# Nanobody mutations against a quercetin dioxygenase-like cupin

The target was a quercetin dioxygenase-like cupin family protein from Actinomycetes.

Target sequence: MQKTSLTALARHELEHAQNSSSGRSAKTVFGGREHALRQTLIALREGVTMGDHESPGDATVHVLSGRIELTTADASWSGWNGDLIIVPDAIHNVRALEDSVLLLTVVKKA

Starting nanobody (numbered sequentially, not by an antibody scheme): QVQLVETGGGLVQPGGSLRLSCTASGFAFSKFTMTWYRQAPGKQRELVAVIDGITGDTNYTDSVRGRFTISRDNTKNMVYLQMNSLKPEDTAVYYCNVPAYNSWGQGTQVTVSS

Modelled complex:
């Protein structure tokens, strides 16, 4: 059995993002070719945008800390620490409104 | 062209109130999240309040929760920040922002001093 502290990983990845020229850092927490489920922890410095993306399947964003906004062509949704955002089936981006860490969960449908 | 213009700043005593306004143009205002940020002298800009575009849900940084209220009027393309129980620590330039377009107003000064 393996356990990962998302709290500890979030702190580490945010420090890495803060020292990165892109202002981003990401770590796959769970996944692989034999798994439909993928979970990636993503740290973003304030003002950094990740995207644009299309979702390859069902996806959620769990805001572990900070504040983010998910934006499509015609609307946006905000997420605060503790919020879960259901990713729309549309091209979108995510912008950090302050230093933020989020957990992206994707289930790829075959 | 996205344009944001803040008004309503001023000098106020501790415990006082101010209402900031932001007039927005150049985008489909009603569907987009609007925010207020502030920047105190010598500090980095910080998020203060958010009003969600689709749901209208609001949220605040901890230091202003219960004292500040963000609201919007979609018929006038306006965002407001009602600031009550003001403290010297609230002294800053306050900025309206549309995160989706990374667009900012020029700011309005709020000074809380006796």
């Amino acid at each position: 059995m393996q356990k990962t502290s998302l709290t500890a990983l979030a702190r580490h990845e945010l420090e890495h993002a803060q020292n990165s020229s892109s202002g981003r850092s990401a770590k796959t927490v769970f996944g692989g070719r034999e798994h439909a489920l993928r979970q990636t922890l993503i740290a973003l410095r304030e003002g950094v945008t990740m995207g644009d993306h299309e979702s390859p399947g069902d996806a959620t964003v769990h805001v572990l800390s900070g504040r983010i906004e998910l934006t499509t062509a015609d609307a946006s949704w905000s997420g605060w620490n503790g919020d879960l955002i259901i990713v729309p089936d549309a091209i979108h981006n995510v912008r950090a409104l302050e230093d933020s860490v989020l957990l992206l969960t994707v289930v790829k449908k075959a | 062209q996205v344009q944001l213009v803040e008004t309503g700043g001023g000098l106020v005593q501790p415990g006082g109130s101010l209402r900031l306004s932001c007039t927005a143009s150049g985008f489909a205002f009603s569907k987009f999240t609007m925010t207020w940020y502030r920047q105190a002298p010598g500090k980095q800009r910080e998020l203060v309040a958010v009003i969600d575009g689709i749901t209208g849900d609001t949220n605040y940084t901890d230091s202003v929760r219960g004292r500040f209220t963000i609201s919007r009027d979609n018929t006038k393309n306006m965002v407001y920040l009602q600031m009550n129980s003001l403290k010297p620590e609230d002294t800053a330039v306050y900025y309206c922002n549309v995160p989706a377009y990374n667009s900012w107003g020029q700011g309005t000064q709020v000074t809380v001093s006796s």

All structures and binding outcomes described here were computed rather than measured.

## 1. Lys31Val

Lys31, in the nanobody's CDR1, rested against target Ala75 and shared a backbone-to-backbone hydrogen bond with target Ser76. Predicted affinity decreased with valine, and the starting sequence remained the working design. The complex could not be modelled reliably, though a branched side chain may have disturbed the backbone pairing.

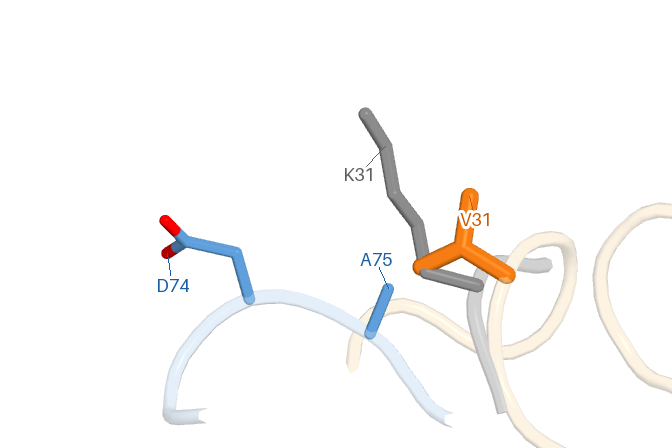
Lys31Val beside target Asp74 and Ala75, with the old side chain gray, the new one orange and target residues blue. These views use one predicted model apiece and draw its polar contacts as dashes; the text goes by what most predictions agree on, which may be fewer bonds.

## 2. Thr35Ile

Thr35 in CDR1 only grazed target Leu97. Mutation to isoleucine was predicted to be harmful. No dependable binding geometry emerged, and such a faint original contact did not explain the loss.

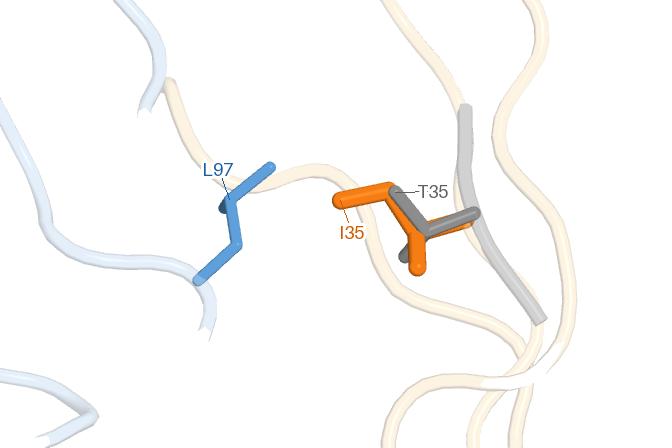
Thr35Ile near target Leu97.

## 3. Asp52Ile

Asp52 in CDR2 lay against target Trp77 and hydrogen-bonded to the backbone and side chain of target Ser78. With isoleucine, predicted binding was reduced. The nanobody's placement became uncertain, plausibly because a hydrocarbon side chain could not supply those bonds.

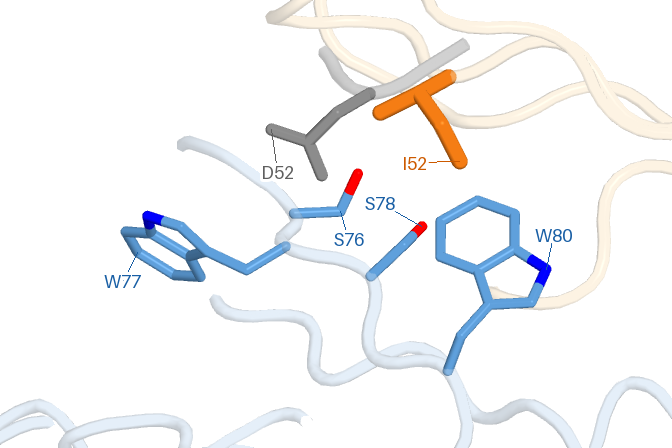
Asp52Ile with target Ser76, Trp77, Ser78 and Trp80.

## 4. Phe32Val

Phe32 in CDR1 covered target Asp74 and Ala75, where a loop ran into a strand. Valine was predicted to be damaging. This design gave no trustworthy model of the complex, but valine was probably too short to cover the same surface.

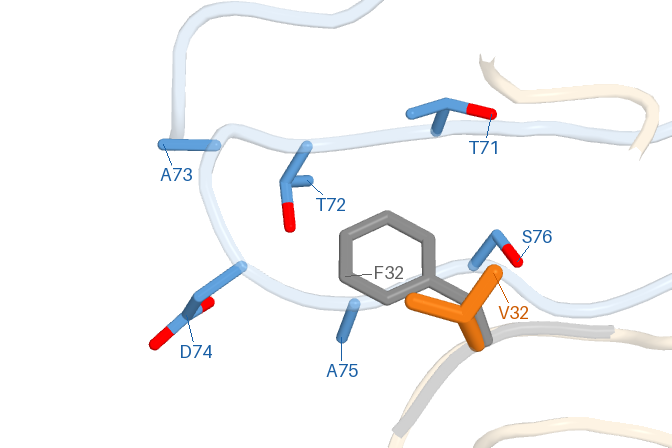
Phe32Val alongside target residues Thr71 through Ser76.

## 5. Asn59Met

Asn59 in CDR2 leaned on target Trp80. Predicted binding was essentially unchanged with methionine, and the mutation was not kept. Met59 touched target Arg67 as well as Trp80, and nanobody Thr33 gained a hydrogen bond to target Glu69. The added contacts apparently brought little net benefit.

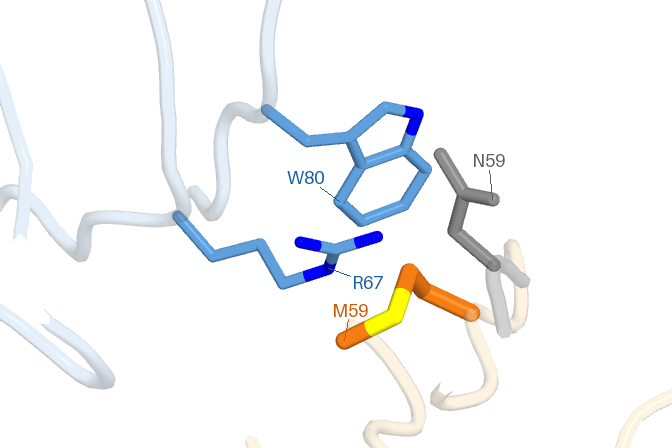
Asn59Met next to target Arg67 and Trp80.

## 6. Thr55Ser

Thr55 in CDR2 had no consistent contact with the target. Predicted affinity increased with serine, and this became the working design. Ser55 made no lasting contact either, so direct interactions did not account for the gain. Removing a methyl group may have eased the conformation of CDR2.

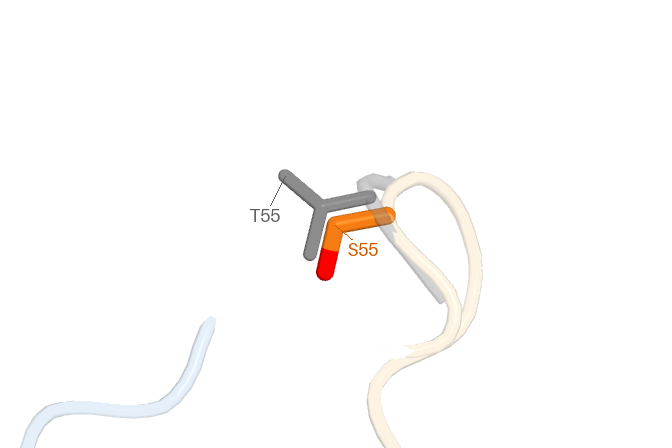
Thr55Ser, with no target residue close enough to be drawn.

## 7. Thr33Asn

Thr33 in CDR1 hydrogen-bonded to target Ser76 through its backbone and its hydroxyl. Asparagine reduced predicted binding relative to the new working design. Asn33 kept the backbone bond, touched target Glu69 and Ser76, and hydrogen-bonded to Glu69, but nanobody Asp52 lost its bond to the backbone of target Ser78. The differently shaped side chain may have gained its new partner at the expense of the neighbouring fit.

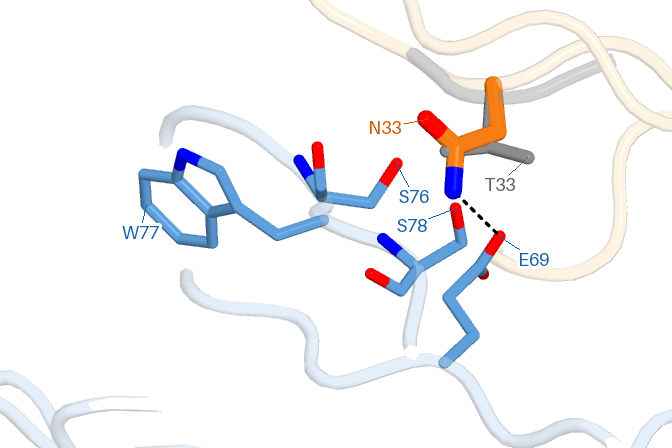
Thr33Asn facing target Glu69, Ser76, Trp77 and Ser78.

## 8. Phe32His

In the working design, Phe32 lay across target Asp74, Ala75 and Ser76. Predicted affinity decreased sharply with histidine. No bound arrangement could be assigned with confidence. Together with the valine result, this suggested that the site needed a large nonpolar group, and that a smaller, polar ring was no substitute.

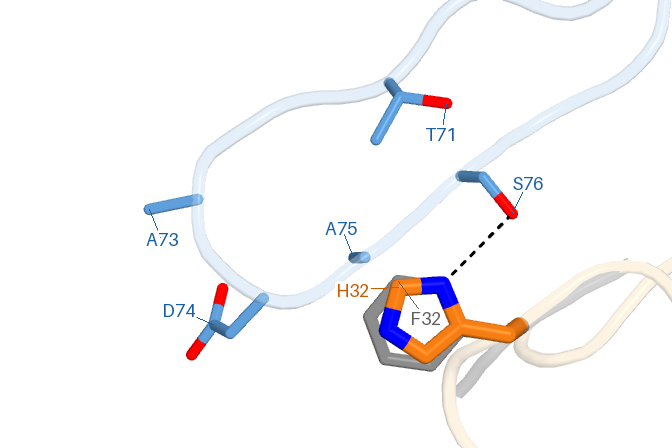
Phe32His with target Thr71, Ala73, Asp74, Ala75 and Ser76.

## 9. Asn102Trp

Asn102 in CDR3 sat against target Arg95 and hydrogen-bonded to it. Tryptophan was predicted to be advantageous and joined Ser55 in the working design. Trp102 gave up the hydrogen bond but stayed against Arg95 and reached target Glu46 and Gly47. Indole rings often pair well with arginine, and the broader coverage probably outweighed the lost bond.

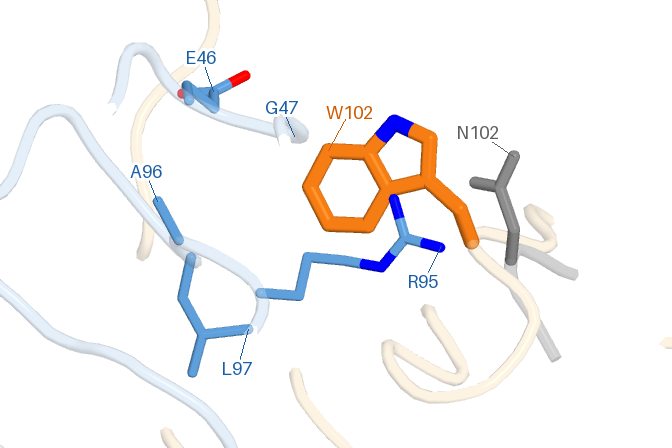
Asn102Trp among target Glu46, Gly47, Arg95, Ala96 and Leu97.

## 10. Asp52Ser

Nanobody Asp52 now nestled against target Ser78, still bonded to its backbone and side chain. Shortening it to serine was predicted to be harmful. Ser52 retained only the hydrogen bond to the Ser78 side chain. A short hydroxyl apparently could not span the partners that the carboxylate had reached.

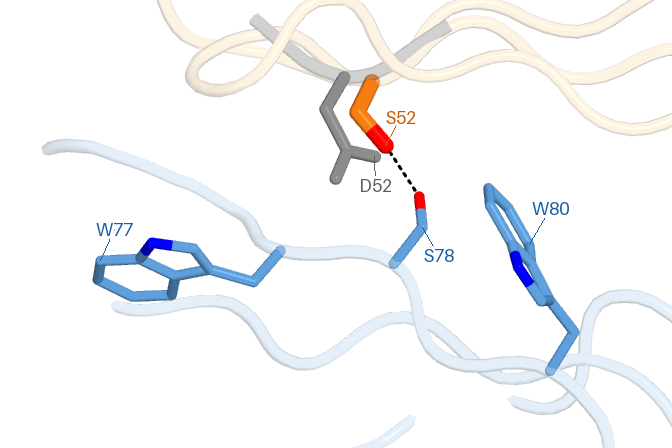
Asp52Ser beside target Trp77, Ser78 and Trp80.

## 11. Thr33Gln

Nanobody Thr33 touched target Glu69 while maintaining its hydrogen bonds to target Ser76. Predicted binding was greatly reduced with glutamine. The design had no reliable docked structure. Since asparagine had also fared poorly, a still longer side chain may have crowded a spot where the chains ran close together.

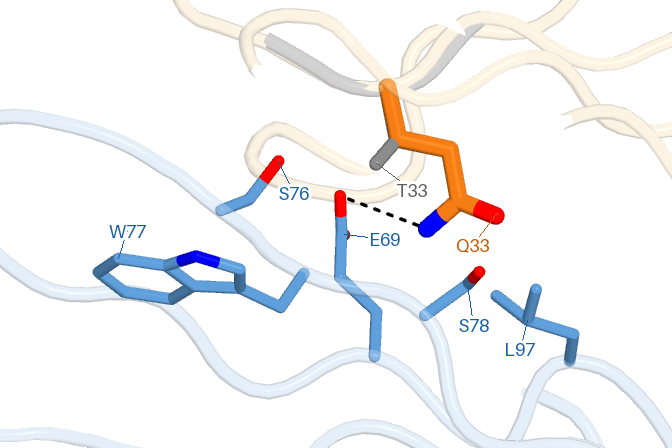
Thr33Gln with target Glu69, Ser76, Trp77, Ser78 and Leu97.

## 12. Asp52Phe

This design put an aromatic ring in place of Asp52, the nanobody's hydrogen-bonding partner for target Ser78. The mutation was predicted to be severely damaging, and the binding mode was left unresolved. Like isoleucine, phenylalanine lacked the polar atoms for those bonds, and its bulk may also have pushed CDR2 away from the target strand.

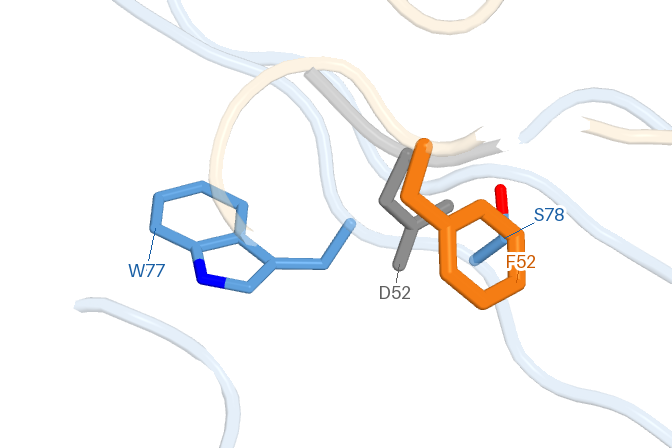
Asp52Phe near target Trp77 and Ser78.

## 13. Phe32Ile

Nanobody Phe32, in contact with target Asp74 and Ala75, was changed to isoleucine. Predicted affinity decreased. Ile32 reached only Ala75, while nanobody Lys31 lost contact with target Asp74 and nanobody Asp52 no longer fitted closely against target Ser78. Hydrophobicity alone seemed insufficient, and the broad phenyl ring may have helped seat the surrounding residues.

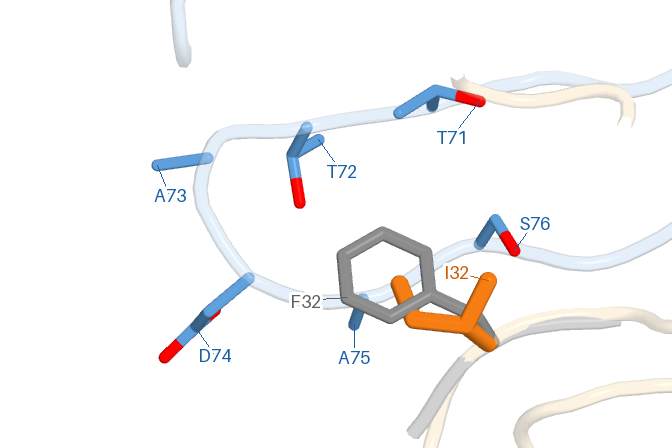
Phe32Ile alongside target residues Thr71 through Ser76.

## 14. Thr33Val

Nanobody Thr33 contacted target Glu69 and bonded to target Ser76 through its backbone and hydroxyl. Valine, which swapped that hydroxyl for a methyl group, improved predicted binding and was carried into the working design. Val33 preserved the backbone bond and fitted against target Glu69, Ser76, Trp77 and Ser78. Unlike asparagine and glutamine, it kept threonine's compact, beta-branched shape, suggesting that a snug fit mattered more here than a side-chain hydrogen bond.

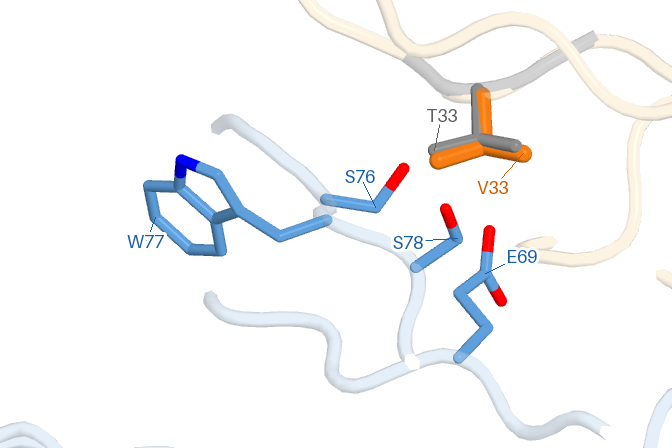
Thr33Val facing target Glu69, Ser76, Trp77 and Ser78.

## 15. Ala100Val

Ala100 in CDR3 hydrogen-bonded to target Glu69 through its backbone. Valine was predicted to be tolerated, with no clear gain, and was not adopted. Val100 held that bond and touched target Thr71, while nanobody Val33 lost contact with Glu69. These changes may have offset each other.

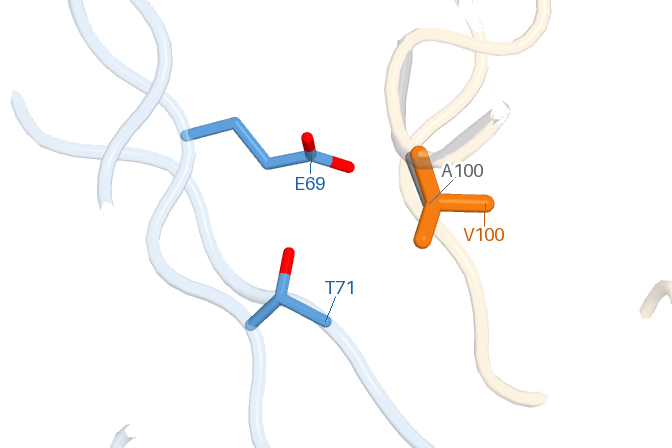
Ala100Val next to target Glu69 and Thr71.

## 16. Ile54Tyr

Ile54 in CDR2 rested on target Trp77. Tyrosine was predicted to be harmful, so isoleucine stayed. Tyr54 still met only Trp77. Elsewhere, nanobody Leu47 gained contact with target Glu98, and nanobody Lys31 lost contact with target Asp74. The larger ring may have shifted the nanobody without finding new partners of its own.

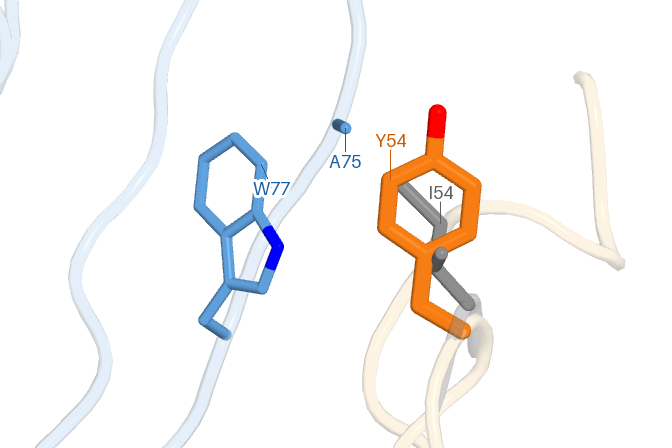
Ile54Tyr beside target Ala75 and Trp77.

## Final design

The best design combined Thr55Ser, Asn102Trp and Thr33Val, and its predicted binding was greatly improved over the starting nanobody.

Final sequence: QVQLVETGGGLVQPGGSLRLSCTASGFAFSKFVMTWYRQAPGKQRELVAVIDGISGDTNYTDSVRGRFTISRDNTKNMVYLQMNSLKPEDTAVYYCNVPAYWSWGQGTQVTVSS

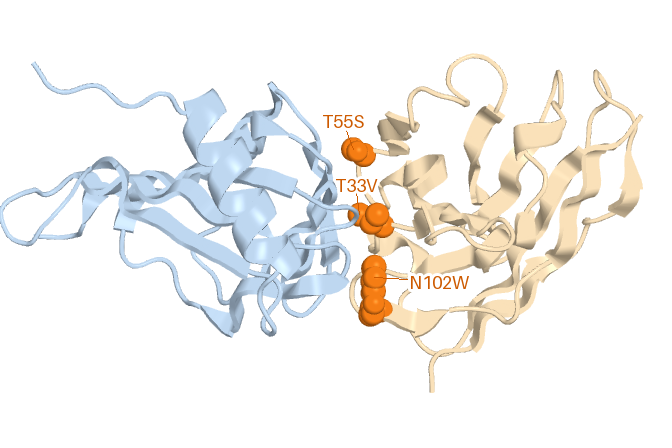
The whole final complex, with the target pale blue, the nanobody pale orange and side chains that differ from the start shown as orange spheres.

## What the predictions favored

The confidently modelled interface placed CDR1 and CDR2 along target Asp74 to Trp80, with backbone hydrogen bonds from nanobody Lys31 and Val33 to target Ser76. In CDR3, the backbones of Pro99 and Ala100 bonded to target Arg95 and Glu69, respectively. The unmutated framework added a salt bridge from Arg45 to target Glu46, and hydrogen bonds from Tyr37 to target Leu97 and from Tyr60 to target Arg67.

On the nanobody, the predictions favored a large nonpolar ring at 32, compact, branched valine at 33, aspartate at 52 to engage target Ser78, and broad tryptophan at 102 against target Arg95. Serine was preferred at 55 without a contact to explain it, while Met59 and Val100 were predicted to be harmless but no better.

The changes to avoid, by these predictions, were smaller or polar residues at 32, amides at 33, and hydrophobic or shorter side chains at 52. Valine at 31, isoleucine at 35 and tyrosine at 54 were also disfavored, though each was the only alternative tried at its position.